Shaping a minibinder to the charged surface of RecX

A surface crowded with arginine and lysine poses a chemical problem for a binder. These flexible, positively charged side chains can pair with acids, but water competes for those pairings. Nonpolar patches among them offer another kind of grip, provided the binder's side chains have shapes to match. Such a mixed, largely helical site was the subject here, on the regulatory protein RecX from Candidatus Egerieicola.

The target sequence, possibly one domain of the protein, was: MKIQQIREKDKGFYLIALDEGKDLILHGEIVARHHLKEGQEIDPQELERCKNDALRRKARERAYYLLEYRDHSEGELYQKLRRHYPDQIAAEAVAKCKEYGLLDDAAYAKKLAEYYLNRKLFSFRRALMEMGKKGLDRQLAKESLEAVQADPAEQLEKIIQKKYAKKLAQGKEGRQKVFAALARLGFDYQDIKTALSEYNWEENEEE

The starting design, a 66-residue minibinder, was: MTKEEREVLAEEILKGVEILVEEGGTEEDLKNAYKLDVFEYPEYEKELKELYEEALEIFRKMEAEK

Predicted structure:
């Protein structure tokens, strides 16, 4: 298999025309690394190494793009890369991002724990599940949530005052809807019952 | 899971069923509680499934008597 032509197609990317098979588009860094030249004989194994290096570069660039947009856990980034790249290549890209300080699961977990407990006002259990969906290690997530030291009673009071005062004024039906909404946030039912006991809205309970 | 641990968990789940009936909750609330517990304690998924199936039966009986 012979390289018939190497020409720049886009900024920094080169078309590698072969006498048989499909042409390649490679970044100039890969062309240089593999010493590719017009007229060169290239065997299938060397061609495969070039293709794999191109995949490694693409995976790293995708990883950098995703991280520039927002923070990710190692697990979340890995899963996103695995949609398009083989296991080894995705794992190498994640490891490289970690080496460069672009991934920090401890810092990300701390940020998410504060966000979920104090801004979203999720219960501990709901926040733990959401952090698991973000690809964080369960023990790290638990430790990060514990460090926030959120008080469920205070969280419930804030939610009720911000969102549900009007609905609680609707009587028994309103109370039942608020209970269900708070239960969906994963709060302990006794804590919810206690929080709702502070409100006098019982005019329509007797049917 | 030890017998003692299962008994403590069963008591907690039953207390939750009683509150759910009192507060006008639904079977979907029990499904959500099950999912959260399994996520927190995946090693006990089988035991939690059994306990929540029992809890659902108790919930239905209590709702029928209400």
């Amino acid at each position: 298999m012979k390289i018939q032509q190497i020409r720049e197609k886009d900024k920094g990317f080169y078309l590698i025309a072969l006498d048989e098979g499909k042409d390649l588009i490679l970044h100039g860094e890969i062309v240089a690394r593999h010493h590719l030249k017009e007229g060169q004989e290239i065997d299938p194994q060397e061609l495969e190494r070039c293709k794999n290096d191109a995949l490694r570069r693409k995976a790293r660039e995708r990883a950098y793009y995703l991280l520039e947009y927002r923070d990710h856990s190692e697990g979340e980034l890995y899963q996103k890369l695995r949609r398009h790249y083989p296991d080894q290549i995705a794992a190498e890209a994640v490891a490289k991002c970690k080496e460069y300080g672009l991934l920090d699961d401890a810092a990300y977990a701390k940020k998410l724990a504060e966000y979920y407990l104090n801004r979203k006002l999720f219960s501990f259990r709901r926040a733990l599940m959401e952090m698991g969906k973000k690809g964080l290690d369960r023990q790290l997530a638990k430790e990060s949530l514990e460090a926030v030291q959120a008080d469920p009673a205070e969280q419930l009071e804030k939610i009720i005052q911000k969102k549900y005062a009007k609905k609680l004024a609707q009587g028994k039906e309103g109370r039942q809807k608020v209970f269900a909404a708070l239960a969906r946030l994963g709060f302990d039912y006794q804590d919810i019952k206690t929080a709702l006991s502070e409100y006098n809205w019982e005019e329509n309970e007797e049917e | 899971m030890t017998k003692e641990e299962r008994e403590v968990l069963a008591e907690e789940i039953l207390k939750g069923v009683e509150i759910l009936v009192e507060e006008g909750g639904t079977e979907e609330d029990l499904k959500n509680a099950y999912k959260l517990d399994v996520f927190e304690y995946p090693e006990y998924e089988k035991e939690l499934k059994e306990l929540y199936e029992e809890a659902l039966e108790i919930f239905r009986k209590m709702e029928a008597e209400k």

Every structure and outcome described here was predicted by computation, and none was measured.

In the starting model, the binder's first helix set Ile19, Leu20, Glu22 and Glu23 against the region around the target's Phe179, Tyr189 and Lys193. Its second helix brought Leu36, Asp37, Phe39 and Glu40 to the target's Arg125, Leu128 and Met129. Each trial made one or more swaps in the running best and was compared with it.

Trial 1, L36A, underperformed the starting design in silico by a wide margin. Leu36, on the binder's second helix, had rested against the target's Arg125 and Met129, and with alanine there the complex could not be modelled reliably. Leucine can cover both a methionine and the nonpolar stem of an arginine, whereas a lone methyl group probably fell short of them.

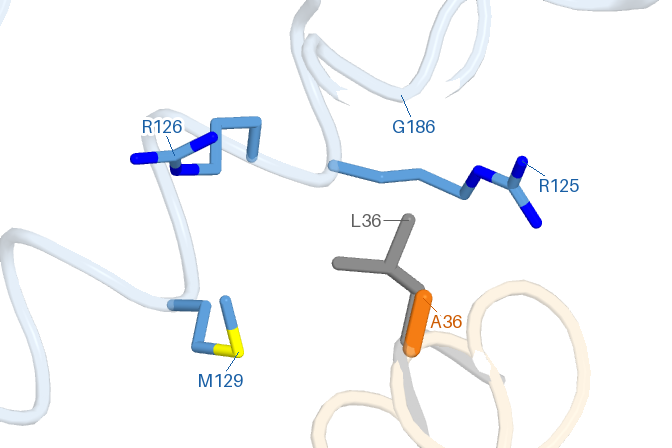
L36A is laid onto the earlier design's pose near the target's Arg125 and Met129, with the old side chain gray, the new one orange and target residues blue. The close-ups each come from a single predicted structure, whose polar contacts are dashed; the description keeps to bonds found in a majority of the models.

In trial 2, E23F outperformed the starting design in silico and became the running best. Glu23, on the binder's first helix, had formed a salt bridge with the target's Arg175 while touching Phe179. Phenylalanine gave up the bridge, kept Phe179 and reached the target's Lys193 and Leu196. Covering this largely nonpolar patch with a ring was apparently worth more than the charge pair.

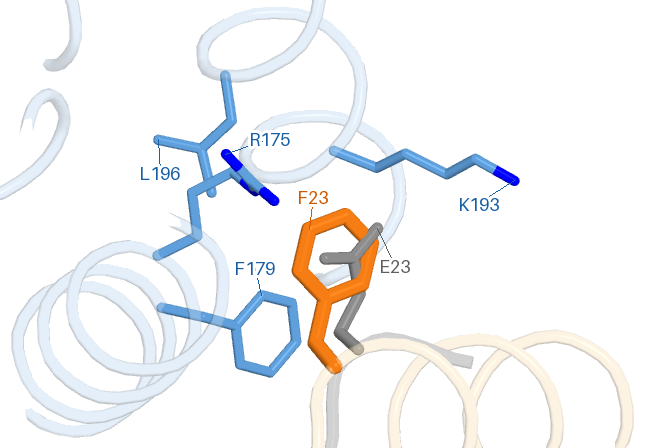
E23F is shown with the target's Arg175, Phe179, Lys193 and Leu196.

L30I, in trial 3, performed about level with the running best and was not kept. Leu30, on the binder's second helix, had only grazed the target's Tyr189, and isoleucine made no lasting contact with RecX. So marginal a position probably had little to lose from a change in branching.

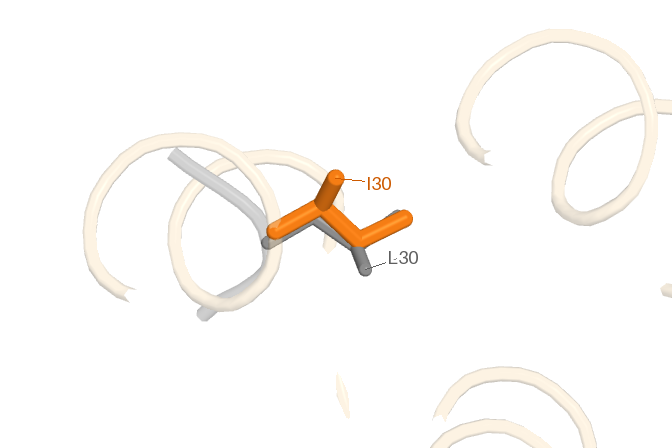
L30I is shown with no target residue close enough to be drawn.

With E22K, trial 4 heavily underperformed in silico. Glu22, on the binder's first helix, had paired with the target's Lys193, and the variant yielded no dependable binding arrangement. Reversing the charge removed that attraction and probably added repulsion between the lysines.

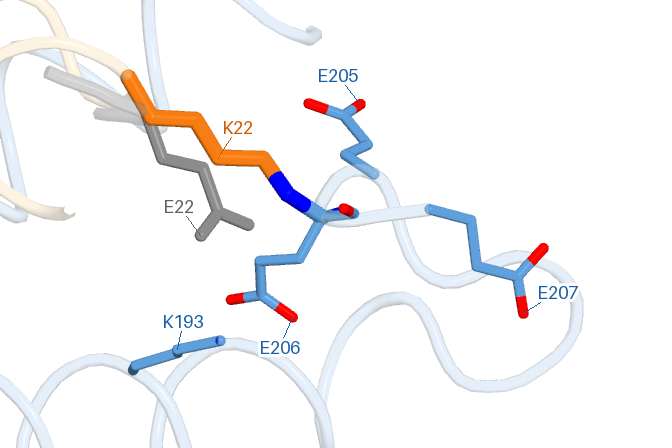
E22K is shown with the target's Lys193, Glu205, Glu206 and Glu207.

Trial 5 introduced I19Q, which underperformed severely in silico. In the running best, Ile19 of the first helix nestled among the target's Phe179, Tyr189, Gln190 and Lys193. With glutamine, the placement of the binder became uncertain. An amide pays to shed its water, and these aromatic rings and side-chain stems probably offered too little hydrogen bonding in return.

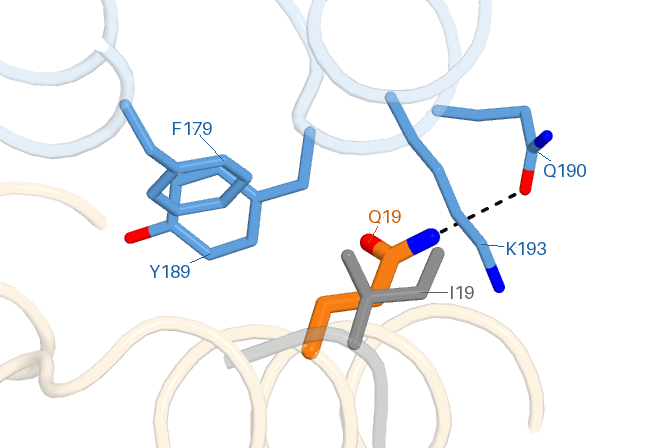
I19Q is shown among the target's Phe179, Tyr189, Gln190 and Lys193.

L20M, in trial 6, also underperformed the running best by a long way. The binder's neighboring Leu20 had touched both Phe179 and Tyr189 of the target, but methionine retained only Tyr189. Farther off, the binder's Glu40 lost contact with the target's Leu128. Both side chains are nonpolar, so the likely difference was shape, with branched leucine seating the helix better than a flexible, unbranched chain.

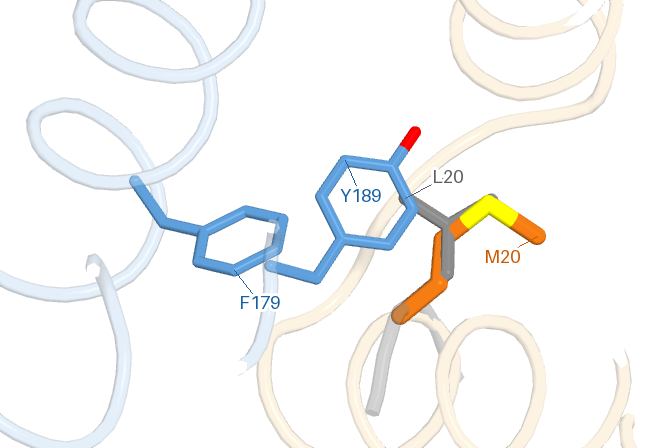
L20M is shown beside the target's Phe179 and Tyr189.

For F39L, in trial 7, the result was a steep underperformance in silico. Phe39, on the binder's second helix, had lain against the target's Leu128 and Met129, with a backbone hydrogen bond to Arg138. The leucine variant could not be placed with any certainty. Leucine could supply the same backbone groups, so the loss of the broad, flat ring was the more plausible cause.

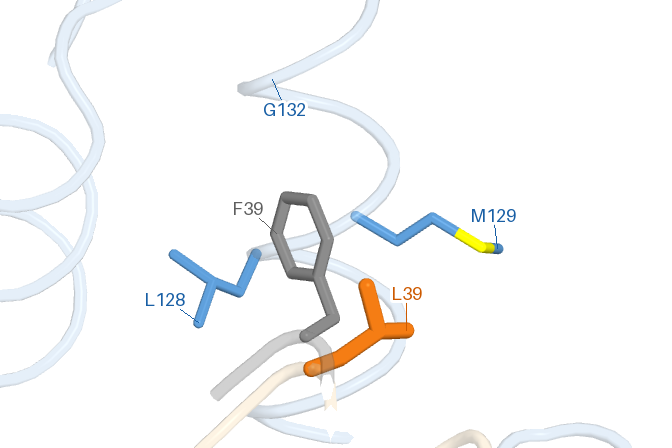
F39L is shown with the target's Leu128, Met129 and Gly132.

Trial 8, A33G, underperformed in silico, plainly though less drastically. Ala33, on the binder's second helix, had brushed the target's Arg125 and Tyr189, and glycine kept only a faint contact with Arg125. Removing the methyl group may have left a gap beside the tyrosine, and glycine's flexibility also tends to loosen a helix.

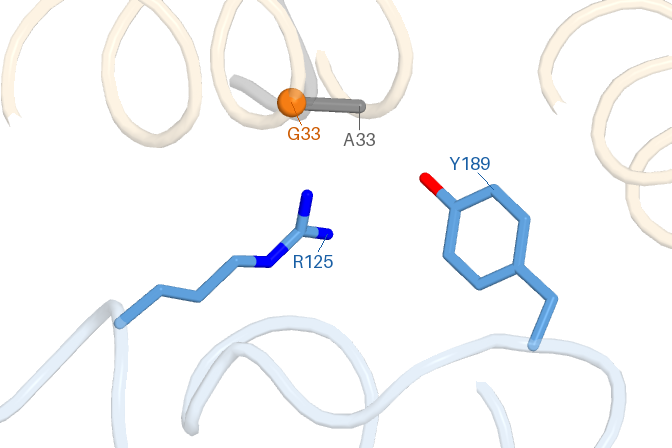
A33G is shown near the target's Arg125 and Tyr189.

The pair I19R/L36Y greatly underperformed in trial 9, and no credible complex emerged. The binder's Ile19 had occupied the patch around the target's Phe179 and Tyr189, while Leu36 had covered Arg125 and Met129. Arginine may have brought unwelcome charge close to the target's Lys193, and tyrosine may have been too bulky, but the two effects could not be separated.

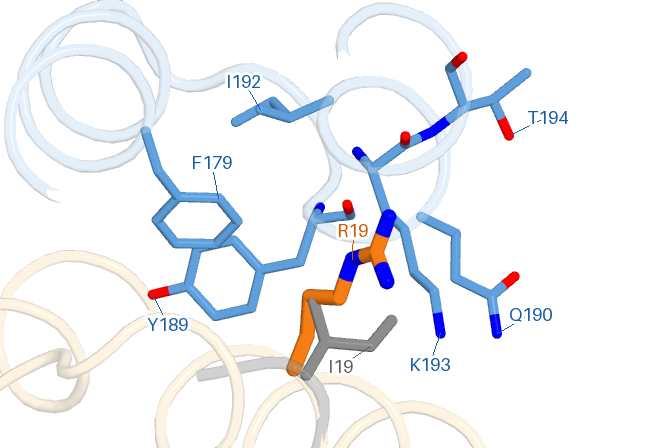
I19R is laid onto the earlier design's pose near the target's Phe179, Tyr189, Gln190 and Lys193.

In trial 10, L36I fell far short, underperforming the running best in silico. Isoleucine kept leucine's contact with the target's Arg125 but lost Met129, and a new salt bridge from the binder's Glu40 to Arg125 did not make up the difference. Isoleucine is the same size as leucine but branches nearer the backbone. Together with the alanine result, this suggested that position 36 needed leucine's particular reach and shape.

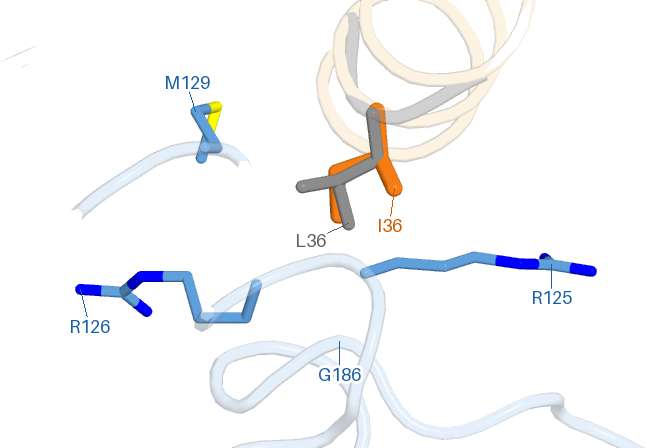
L36I is shown with the target's Arg125, Arg126, Met129 and Gly186.

F23W underperformed in silico in trial 11, so the binder kept Phe23. Tryptophan preserved the contacts with the target's Phe179, Lys193 and Leu196 and even added Arg175. The contacts did not explain the setback, though the larger ring may have fitted less comfortably.

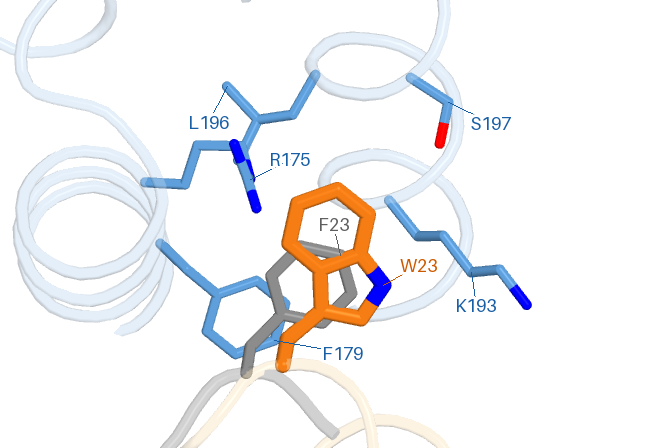
F23W is shown with the target's Arg175, Phe179, Lys193 and Leu196.

Trial 12 combined E12K/A33V, which outperformed the running best in silico, and both swaps were carried forward. On the binder's first helix, Glu12 had made no steady contact, whereas lysine formed a salt bridge with Asp188 in a target loop. On the second helix, valine settled against the target's Tyr189, which alanine had only skimmed. Charge matching and better filling were both plausible gains, the latter consistent with the glycine result, but neither swap was tested alone.

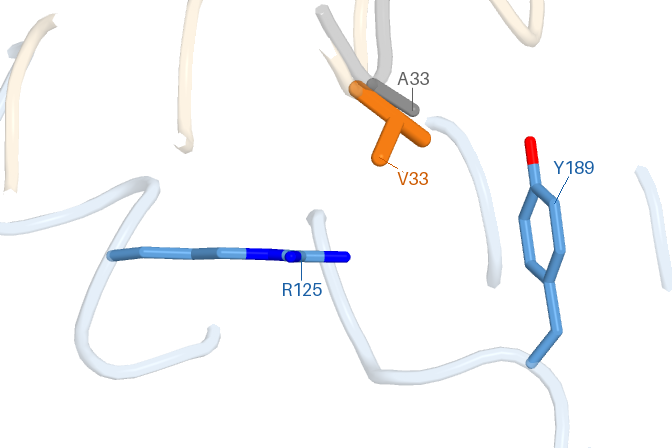
A33V is shown beside the target's Arg125 and Tyr189.

L20M/E22D, in trial 13, markedly underperformed the new running best. Methionine touched the target's Tyr189, as leucine had, but the shorter aspartate lost the bridge to Lys193. The binder's Asp29 also lost its backbone hydrogen bond to Tyr189, while its Phe39 and Glu43 gained a backbone hydrogen bond and a salt bridge, respectively, with the target's Arg138. L20M had already fared badly alone, so the cost of shortening the acid remained uncertain.

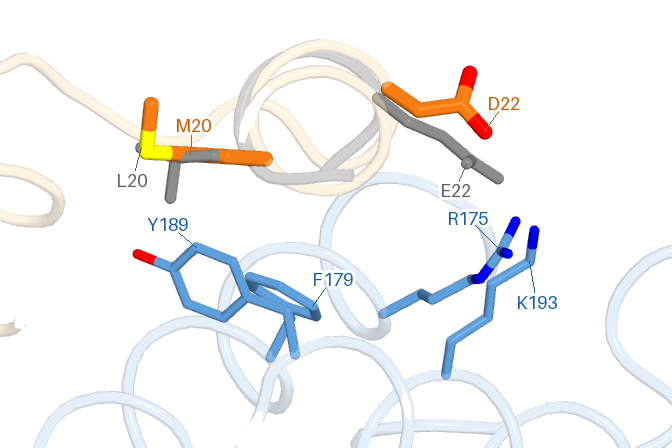
L20M/E22D is shown with the target's Arg175, Phe179, Tyr189 and Lys193.

Trial 14 made the single swap E22V and underperformed sharply in silico. In place of the salt bridge with the target's Lys193, valine managed only a glancing contact with Gln176. Since a neutral residue fared badly too, repulsion was unlikely to be the whole story for E22K. The glutamate's charge pairing itself appeared to matter.

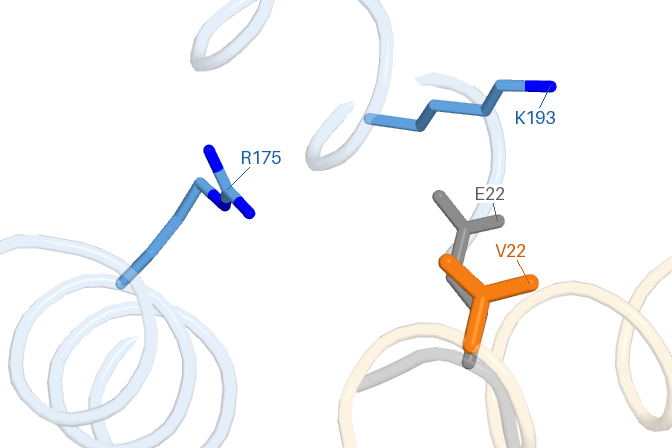
E22V is shown near the target's Arg175 and Lys193.

With N32Y, trial 15 outperformed the running best in silico and replaced it. Asn32, on the binder's second helix, had no persistent partner on RecX. Tyrosine lay against the target's Arg184 and hydrogen-bonded to its backbone, and the binder's Lys35 gained a contact with the target's Met129. A long ring with a hydroxyl at its tip probably suited a spot that asparagine could not reach.

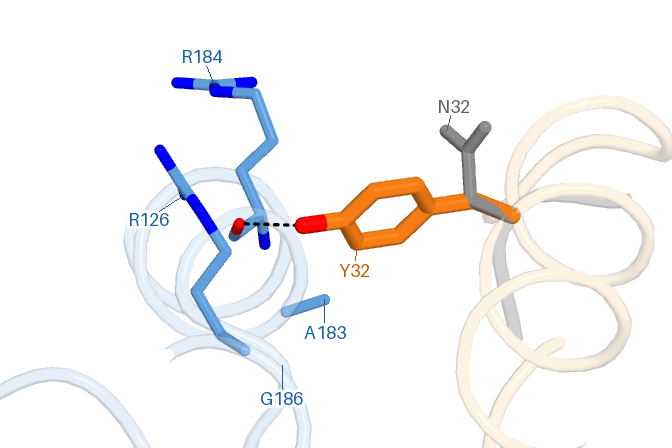
N32Y is shown with the target's Arg126, Ala183, Arg184 and Gly186.

L30I/K35I roughly matched the running best in trial 16 and was not adopted. Either residue at binder position 30 just brushed the target's Tyr189, while isoleucine at position 35 touched Met129 more lightly than lysine had. L30I had been neutral before, so Lys35's contact was probably a minor contributor.

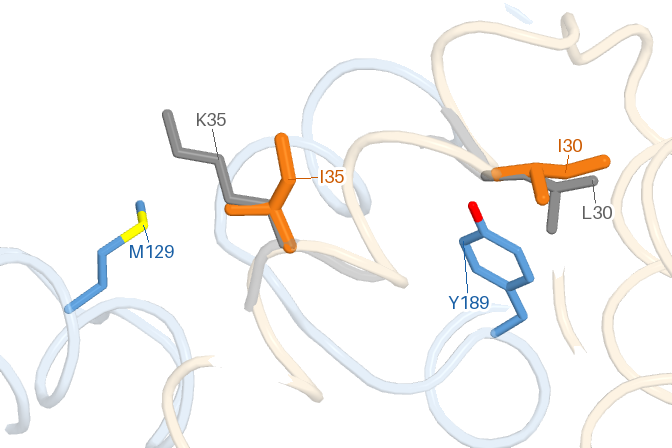
L30I/K35I is shown with the target's Met129 and Tyr189.

In trial 17, E22Y/L30S underperformed in silico by a large margin. Tyrosine traded the bridge to the target's Lys193 for a hydrogen bond and close contact with Arg175, while serine, like leucine, scarcely met Tyr189. Elsewhere, the binder's Tyr32 gained a hydrogen bond to the target's Arg126, and its Lys35 lost Met129. The result fitted the other replacements of Glu22, although serine could also have weakened the binder's own fold.

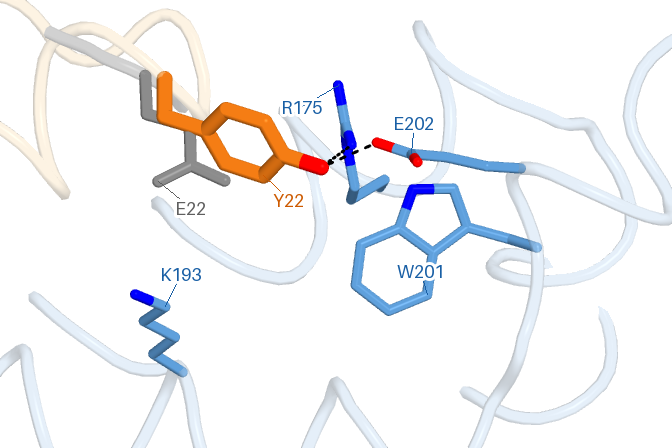
E22Y is shown with the target's Arg175, Lys193, Trp201 and Glu202.

The best design overall came from trial 15 and carried E12K/E23F/N32Y/A33V. It far outperformed the starting design in silico, and its interface was predicted with confidence.

Its sequence was: MTKEEREVLAEKILKGVEILVEFGGTEEDLKYVYKLDVFEYPEYEKELKELYEEALEIFRKMEAEK

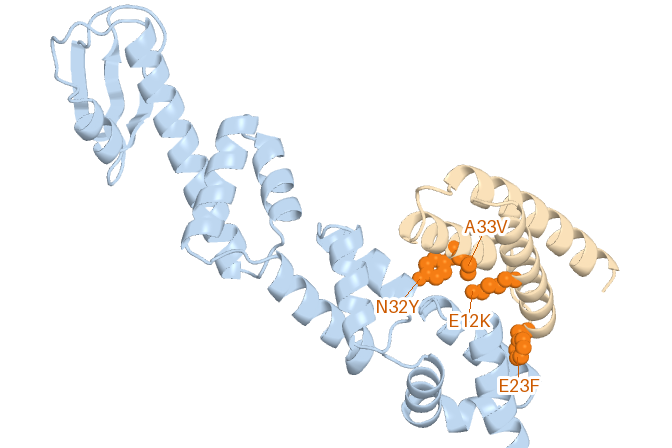
The final complex is shown with the target pale blue, the binder pale orange and the side chains that differ from the start as orange spheres.

Taken together, the predictions favored closely fitted nonpolar side chains on two patches of RecX. Around the target's Phe179, Tyr189 and Leu196, they favored branched Ile19 and Leu20 and a phenyl ring at binder position 23. Around the target's Arg125, Leu128 and Met129, they favored Leu36 and the aromatic Phe39.

Among polar contacts, the clearest predicted preference was for a glutamate at binder position 22 to meet the target's Lys193. Tyrosine at position 32, reaching the target's Arg184, was also favored. Lys12 opposite the target's Asp188 and Val33 against its Tyr189 were supported only as a pair. The binder's Asp29, Asp37, Glu40 and Pro42 made modelled contacts but were never varied, and positions 30 and 35 tolerated isoleucine.

The predictions argued against polar residues at binder position 19, replacing Glu22, glycine at 33, and smaller side chains at 36 or 39. They also disfavored seemingly mild exchanges within the nonpolar patches: methionine at 20, tryptophan at 23 and isoleucine at 36. At those positions, predicted binding appeared to depend on the shape of a side chain as well as its chemical class.